Side-chain swaps in a minibinder against a DUF1579 protein

The target is a DUF1579 domain-containing protein from Niveispirillum lacus, and the sequence used here may be just one domain of it.

Target sequence: MSADHHTPLVPANPPAGSPHDFAFLNGHWHVRHRKLKARLVGCDTWLEFAGSCHAWELLEGSGNVDDNRLEDPTGPYRAITLRRLSPLTGLWNIWWFDQRFDAVGVPMQGGFQDGVGTFLADERFDGRCVKVRFIWSAITPVSARWEQAFSADGGESWETNWVMLFERAA

The binder is a helical miniprotein of 68 residues.

Starting binder sequence: ESVYMRLVKARIRGLNIAELRKMRKMAIPDLEEAEARAGEEDEAGQTYISDLRQIIASIDEQLRLKLQ

In silico complex, binder last:
Amino acid sequence: MSADHHTPLVPANPPAGSPHDFAFLNGHWHVRHRKLKARLVGCDTWLEFAGSCHAWELLEGSGNVDDNRLEDPTGPYRAITLRRLSPLTGLWNIWWFDQRFDAVGVPMQGGFQDGVGTFLADERFDGRCVKVRFIWSAITPVSARWEQAFSADGGESWETNWVMLFERAA
Amino acid sequence: ESVYMRLVKARIRGLNIAELRKMRKMAIPDLEEAEARAGEEDEAGQTYISDLRQIIASIDEQLRLKLQ
């Protein structure tokens, strides 16, 4: 169970960001989702489902949001993402707001280098401290790939547990 | 040390003198406002104060190194 061969090599420390780094995402997308059924237990069962995403730029390129529909087989739901480039630190902050829950986690932080976005946060999962990583990659005018991975060993190894394949809607 | 503080310190190490001065000038009013507003029971506010103090200290160390 090597990492997905589509996962690019990424730096251990995410890079800083720039305004308009997410301009590629503006517009409407069909999204194919793959979510691992259970995390950090060696699961090899994936749920696959459809969704959509509508994203637009704010703050003259130093912010953006998206609005998502997820046809998750365990129950469909909506979620939004808010992204803001910190004028102080030069890092993007990314928050995810799931319709189903009150809790809001710490933001993911990072940016883009050479067309690849890398973002990290510390989180708790099932009573454990884990690192969470987002990667945006394979970005073209009409497609993009996003993935999430958890690490329970301080970033030494990663289990990809969610993949989104974006195709721009006609 | 949090991912946030690790990444911010890495960013600071890569800034030139002008960028460091600009960042410092932005951080100081934020710290002053946070100190004026935070009560001792406000854990998020106290964390923000602590983070800003570390940011300013990191900037000052980099300025010292680059200006010697």
């Amino acid at each position: 169970m090597s990492a997905d061969h589509h996962t690019p090599l990424v730096p251990a420390n995410p890079p800083a960001g720039s305004p308009h780094d997410f301009a590629f995402l503006n517009g409407h997308w069909h999204v194919r989702h793959r979510k691992l059924k259970a995390r950090l237990v060696g699961c090899d069962t994936w749920l696959e489902f459809a969704g959509s995403c509508h994203a637009w730029e704010l703050l003259e390129g130093s912010g953006n949001v998206d609005d998502n529909r997820l046809e998750d087989p365990t129950g469909p739901y909506r979620a939004i993402t808010l992204r803001r480039l910190s004028p102080l630190t030069g890092l993007w902050n990314i928050w995810w707001f799931d319709q189903r829950f009150d809790a809001v986690g710490v933001p993911m932080q990072g940016g883009f280098q050479d067309g690849v976005g890398t973002f990290l946060a510390d989180e708790r999962f099932d009573g454990r401290c884990v690192k969470v990583r987002f990667i945006w990659s394979a970005i073209t005018p009409v497609s993009a790939r996003w993935e999430q991975a958890f690490s329970a060993d301080g970033g030494e190894s990663w289990e990809t547990n969610w993949v989104m394949l974006f195709e721009r809607a006609a | 040390e949090s991912v946030y503080m690790r990444l911010v310190k890495a960013r600071i190490r890569g800034l030139n003198i002008a960028e460091l001065r600009k960042m410092r000038k932005m951080a100081i009013p934020d710290l002053e406002e946070a100190e004026a507003r935070a009560g001792e029971e406000d854990e998020a506010g106290q964390t923000y104060i602590s983070d800003l103090r570390q940011i300013i200290a990191s900037i000052d160390e980099q300025l010292r190194l680059k200006l010697q």

The site on the target combines a proline-rich stretch near the N-terminus, a loop carrying Pro87, Leu88 and Thr89, and strand residues including Gln109 and Leu120 through Asp122. At the start, the binder's first helix lies across the strands and the proline-rich stretch and reaches Thr89, while Met23 and Met26 on its second helix rest on the Leu88 loop.

All structures and binding outcomes here are computed, and none has been measured. Each design makes one swap in the current lead, the best sequence so far, and is compared with it.

1. Does D51N impair the binder's hold on the target? Prediction: No, it improves binding greatly. Position 51, on the binder's third helix, has no steady target contact as either Asp or Asn, so the changes show up elsewhere. Binder Leu7 gains packing on target Val10 and Leu91, and binder Ala10 on target Pro14. Binder Tyr4 leaves target Thr89, and binder Arg6 loses both its hydrogen bond to target Asn13 and its proximity to the like charge of target Lys131. The contacts do not show how removing a distant negative charge causes this. D51N is carried forward in the current lead.

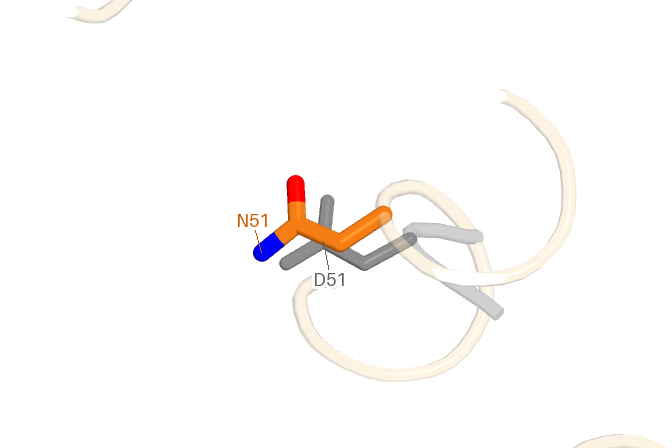
D51N, with the old side chain in gray and the new one in orange; target residues, blue in these close-ups, are too far away to be drawn. The close-ups each come from a single predicted structure, whose polar contacts are dashed; the discussion ignores those that don't recur across predictions.

2. Is binding lower or higher after M23N? Prediction: Much lower. Met23, on the binder's second helix, packs against target Leu88 and Thr89, and with Asn there the model cannot place the binder reliably. A short, polar amide is probably a poor substitute for a flexible, greasy chain that can mold itself around a leucine.

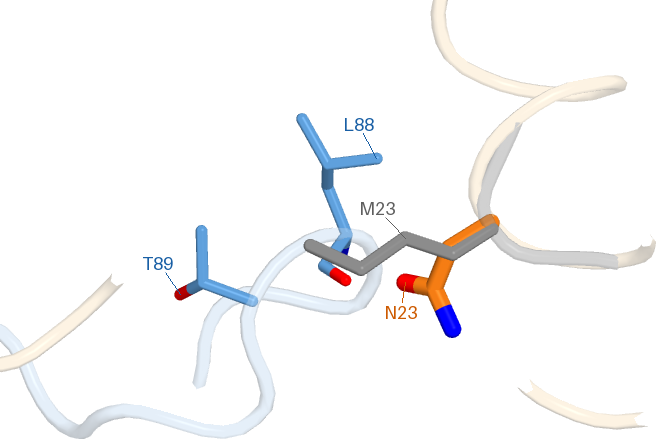
M23N overlaid on the earlier pose, with target Leu88 and Thr89.

3. What does R13E do to the binder's affinity? Prediction: Nothing meaningful; affinity holds steady. Position 13 on the binder's first helix only grazes target Asn13, as Arg or as Glu. Neighboring binder Gly14 gains a backbone hydrogen bond to that asparagine, with no clear benefit. Tolerance of a full charge reversal suggests that this side chain faces mostly solvent. The swap is not kept.

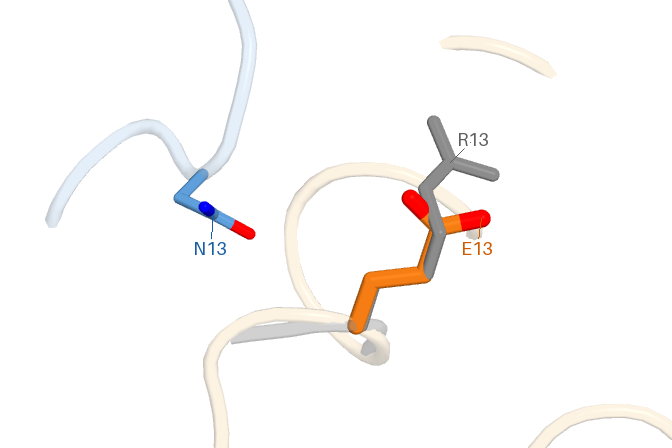
R13E beside target Asn13.

4. Does A10E weaken binding? Prediction: Yes, severely. Ala10, on the binder's first helix, packs its methyl group against target Pro14. Glu trades that contact for a hydrogen bond to target Asn13, and binder Val3 loses its packing on target Ala121. The new bond apparently cannot pay for putting a larger, charged group where a small nonpolar one sat.

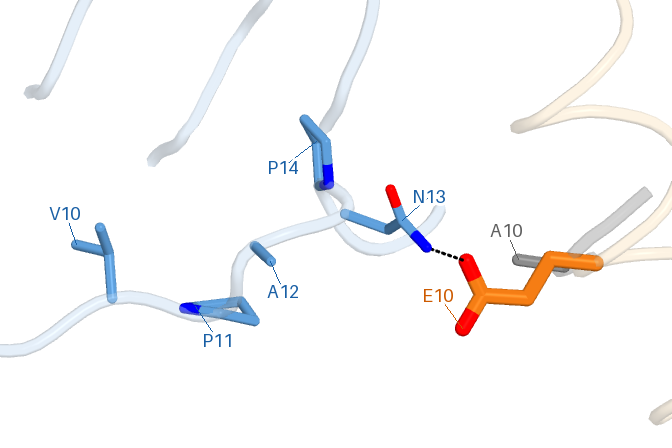
A10E with the target stretch from Val10 to Pro14.

5. Does binding go down or up with R6Y? Prediction: Neither; it is essentially the same. In the current lead, Arg6 on the binder's first helix packs on target Val10. Tyr instead packs on target Leu9 and hydrogen-bonds to its backbone, while binder Leu7 picks up target Leu120. This looks like an even exchange of contacts, and Arg stays.

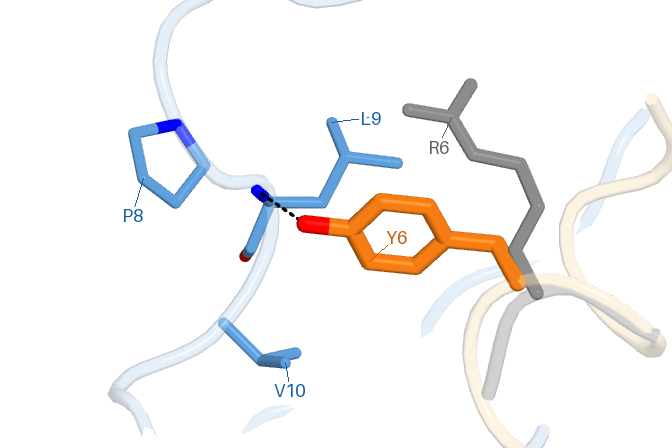
R6Y with target Pro8, Leu9 and Val10.

6. How does L7Q affect affinity? Prediction: It lowers it sharply. Leu7, midway along the binder's first helix, packs on target Val10, Leu91 and Gln109, bridging separate parts of the target chain. The Gln variant yields no dependable binding pose. Gln is similar in size, so the likely problem is polarity: burying an amide is costly unless it finds hydrogen-bond partners.

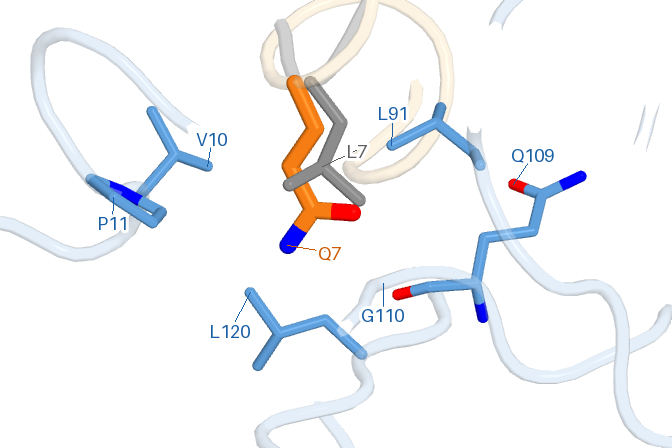
L7Q overlaid on the earlier pose, with target residues including Val10, Leu91, Gln109 and Leu120.

7. Does R6V impair binding? Prediction: No; binding is left intact. Val at binder position 6 packs on target Val10 just as Arg does. A short hydrocarbon seems able to stand in for the nonpolar stem of arginine, and dropping the positive charge brings no evident gain. The current lead is unchanged.

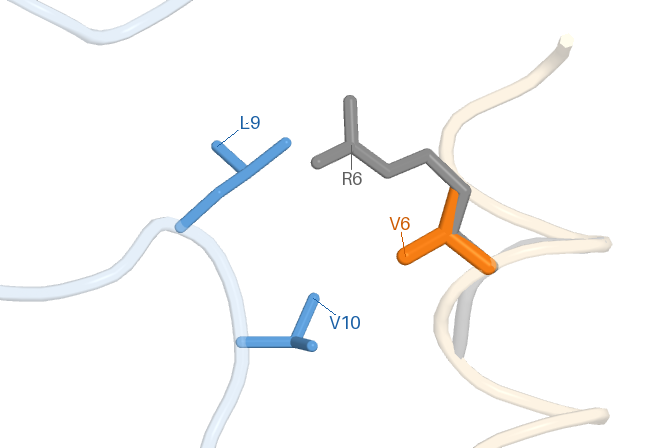
R6V with target Leu9 and Val10.

8. Is binding weaker or stronger after A27V? Prediction: Far weaker. Ala27, on the binder's second helix, only brushes target Leu88, and with Val the complex no longer settles into a trustworthy arrangement. So light a contact does not explain the loss. Val branches close to the backbone and favors helices less than Ala, so it may crowd the target loop or disturb the binder's own fold.

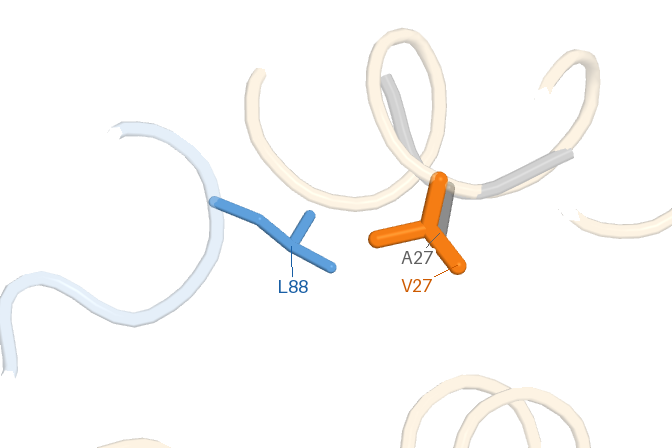
A27V overlaid on the earlier pose, with target Leu88.

9. What does R6Q do to affinity? Prediction: It raises it. Gln at binder position 6 packs on target Val10, as Arg did, so the contacts offer no explanation. Loss of charge cannot be the whole story, because Tyr and Val are also neutral and make no difference. Perhaps an unbranched, helix-friendly side chain with an uncharged polar tip suits this spot. R6Q joins D51N in the current lead.

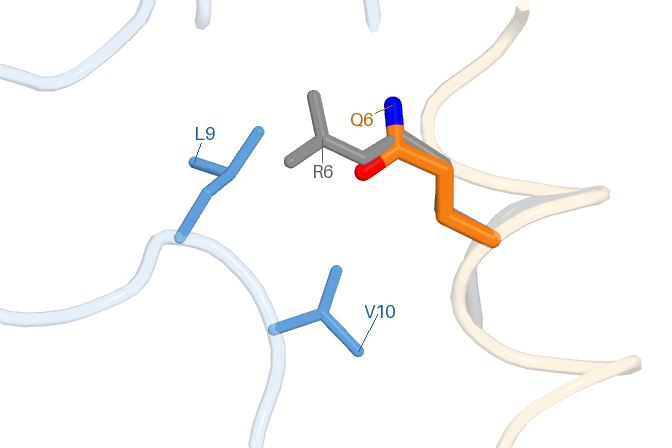
R6Q with target Leu9 and Val10.

10. Does Y4G harm binding? Prediction: No; it stays about level. Tyr4, on the binder's first helix, packs on target Gln109, whereas Gly makes only glancing contact with target Gln109 and Asp122. Binder Gln6 lets go of target Val10, and binder Leu7 exchanges target Leu91 for Leu120. Since the whole ring can go without a clear penalty, it probably contributes little. The current lead nonetheless keeps Tyr.

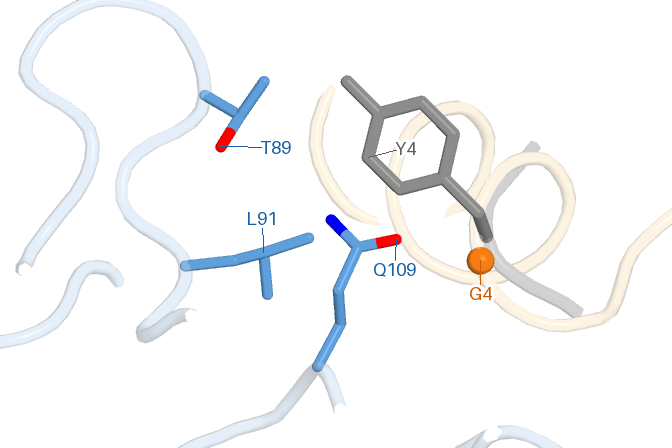
Y4G with target Thr89, Leu91 and Gln109.

11. Is binding lower or higher after R11H? Prediction: Much lower. Arg11, on the binder's first helix, hydrogen-bonds to the backbone of target Pro14 and Thr89 and packs on target Pro14, Pro15, Ala16 and Leu91, tying two loops together. With His, the model finds no convincing placement. The shorter, mostly neutral ring probably lacks the reach and the spread of hydrogen-bond donors needed to span them.

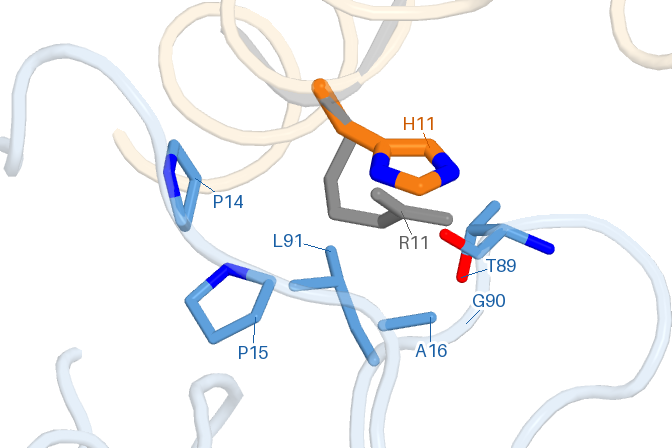
R11H overlaid on the earlier pose, with target Pro14 to Ala16 and Thr89 to Leu91.

12. What effect does A10L have on affinity? Prediction: It lowers it substantially. Leu at binder position 10 keeps the packing on target Pro14 and adds target Val10. Near the start of the helix, though, binder Val3 leaves target Leu9 and meets Lys131. With both a charged and a nonpolar replacement faring badly, size is the likely issue, and the extra bulk may be nudging the helix out of position.

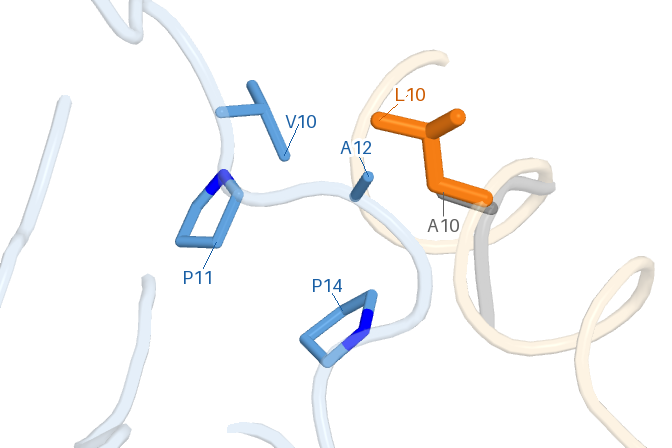
A10L with target Val10, Pro11, Ala12 and Pro14.

13. Does D30L impair binding? Prediction: No; binding is essentially unchanged. Asp30, on the binder's second helix, makes only marginal contact with target Leu88, and Leu turns this into real packing. Pairing two leucines is chemically sensible, but the contact may be too peripheral to matter. The swap is not carried forward.

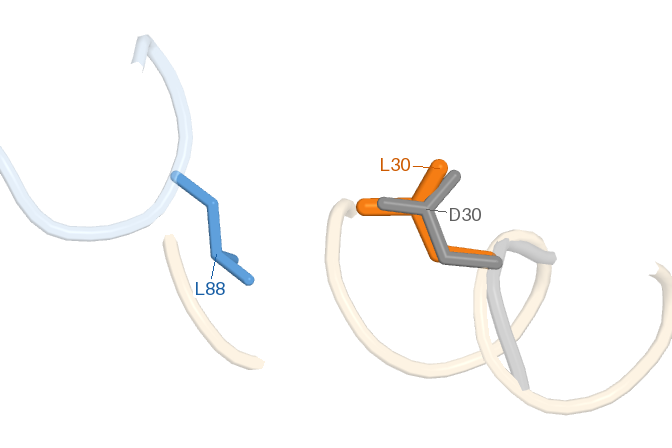
D30L beside target Leu88.

14. Does binding fall or rise with S2T? Prediction: Neither; it is about the same. Binder position 2 lies just ahead of the first helix and skims target Asp122 as either Ser or Thr. The hydroxyl is preserved and the added methyl finds no new partner, which fits the flat result. Ser stays.

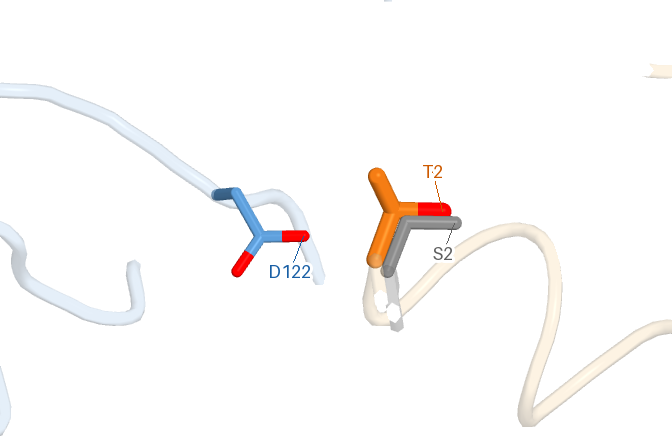
S2T beside target Asp122.

15. What does V8I do to affinity? Prediction: Nothing of note. Val8, on the binder's first helix, packs on target Thr89, and so does Ile. Binder Tyr4 gains a backbone hydrogen bond to target Gln109, and binder Leu7 shifts from target Leu91 to Leu120. There seems to be room for a slightly larger branched side chain but no reward for it, so the current lead retains Val.

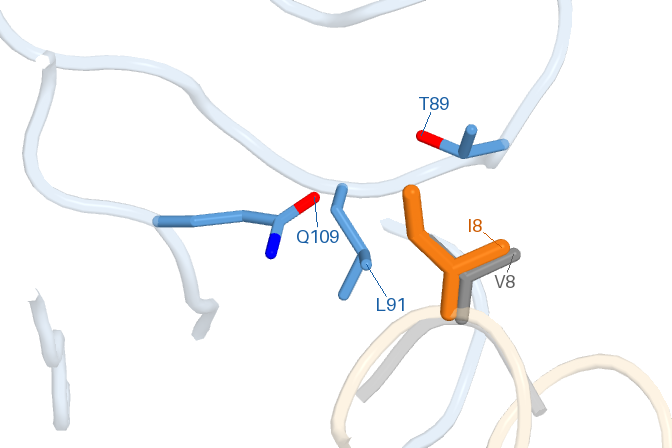
V8I with target Thr89, Leu91 and Gln109.

16. Does A10I weaken binding? Prediction: Yes, greatly. Ile at binder position 10 reaches target Val10 and Pro15 as well as Pro14, but neighboring binder Arg11 loses both its hydrogen bond and its packing with Pro14. Binder Val3 again trades target Leu9 for Lys131, and binder Tyr4 picks up target Thr89. As with Leu, added bulk appears to buy local contacts at the expense of the overall fit.

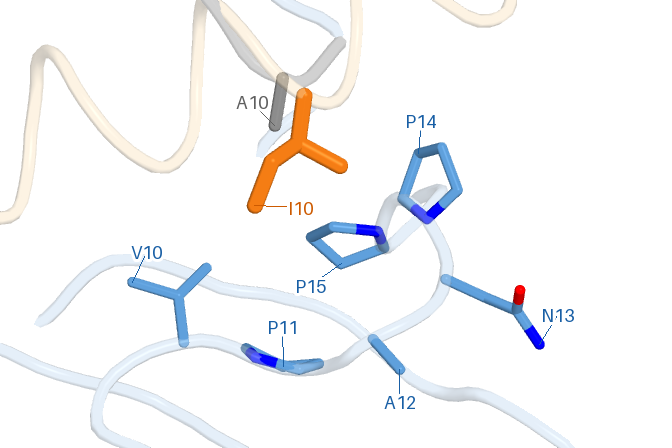
A10I with the target stretch from Val10 to Pro15.

17. Is binding weaker or stronger after R11Y? Prediction: Far weaker. Replacing binder Arg11, with its backbone hydrogen bonds to target Pro14 and Thr89, again leaves the model without a reliable pose. Aromatic rings often stack well on prolines, and Tyr is longer than His. Neither ring, however, seems able to reproduce arginine's flexible stem and charged, hydrogen-donating tip.

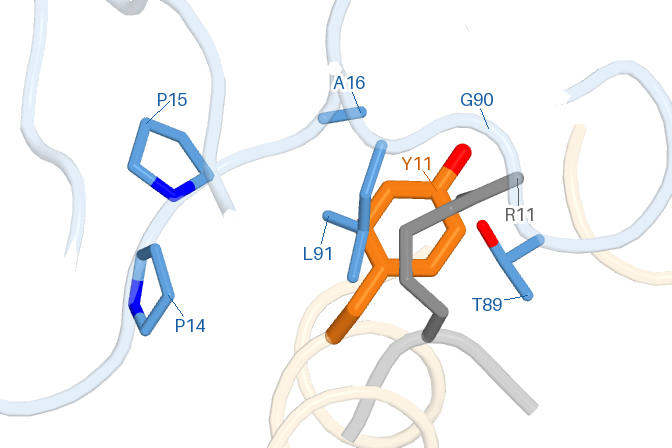
R11Y overlaid on the earlier pose, with target Pro14 to Ala16 and Thr89 to Leu91.

18. How does I55L affect affinity? Prediction: It lowers it sharply. Ile55, on the binder's third helix, only grazes target Leu88. Leu packs against it, and binder Ala27 now does too. However, binder Val8 and Met23 both lose target Thr89, and binder Val3 moves from target Leu9 to Lys131. Simply moving a branch point may change how the binder seats on this loop, favoring Leu88 at the cost of Thr89.

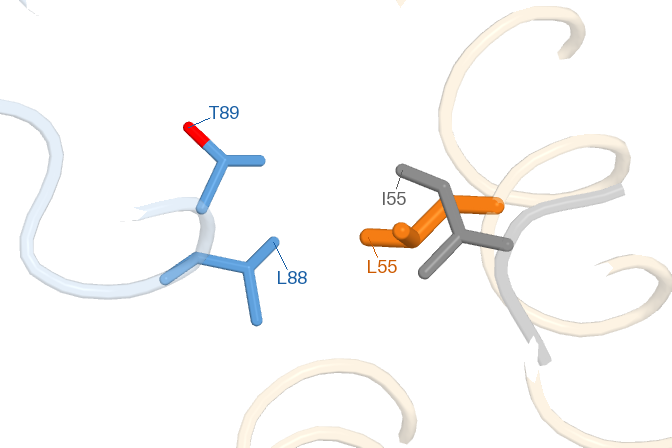
I55L with target Leu88 and Thr89.

19. Does A10R impair binding? Prediction: Yes, heavily. Arg at binder position 10 packs on target Asn13 in place of Pro14. The rest of the helix loosens, with binder Val3 losing target Leu9, binder Gln6 losing target Val10, and binder Leu7 losing target Leu91. Negative, positive and nonpolar replacements all fare much worse than Ala, which points to limited space as the shared cause.

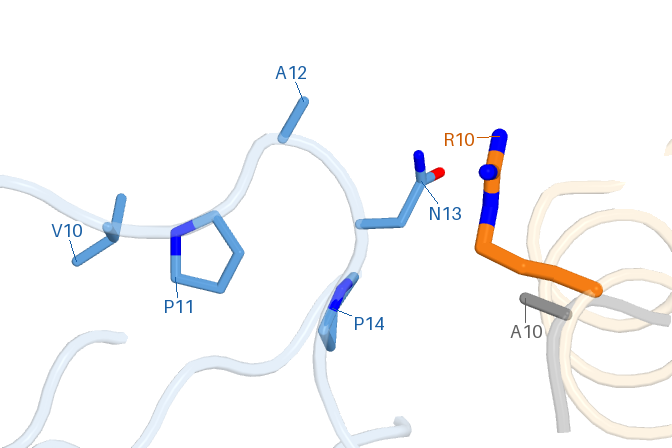
A10R with the target stretch from Val10 to Pro14.

The best design overall carries R6Q/D51N. It is predicted to bind far better than the starting binder, and its interface is modelled with confidence.

Final binder sequence: ESVYMQLVKARIRGLNIAELRKMRKMAIPDLEEAEARAGEEDEAGQTYISNLRQIIASIDEQLRLKLQ

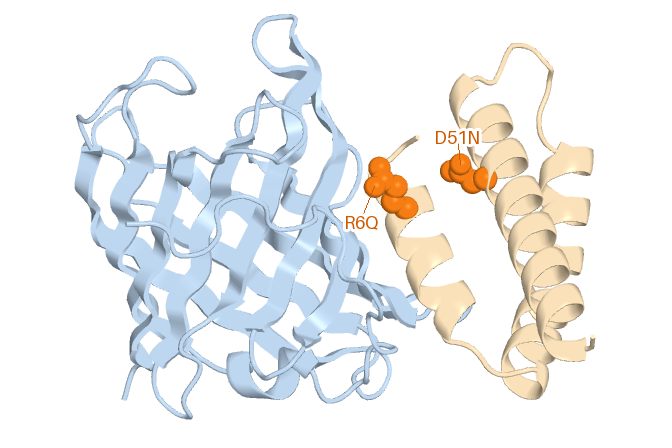
The whole final complex, with the target in pale blue, the binder in pale orange, and the side chains changed by R6Q/D51N as orange spheres.

So what does this target want? The predictions favor a first helix with nonpolar Leu7 against target Val10, Leu91 and Gln109, a small Ala10 against target Pro14, and Arg11 bonding to the backbone of target Pro14 and Thr89. On the second helix they favor a flexible, nonpolar Met23 over target Leu88 and Thr89. Binder Val3, which packs on target Leu9 and Leu120 through Asp122, and binder Met26, on target Pro87 and Leu88, complete the modelled interface, although neither was swapped.

The predictions also prefer Gln at binder position 6 and Asn at 51, for reasons the contacts leave open. Binder positions 2, 4, 8, 13 and 30 each tolerate the one alternative tried. The changes they disfavor in the binder are polar amides at 7 or 23, rings at 11, larger side chains at 10, and even modest reshaping of Ala27 or Ile55 beside target Leu88. On this surface, extra contacts alone do not improve predicted binding, and keeping the existing fit appears to matter more.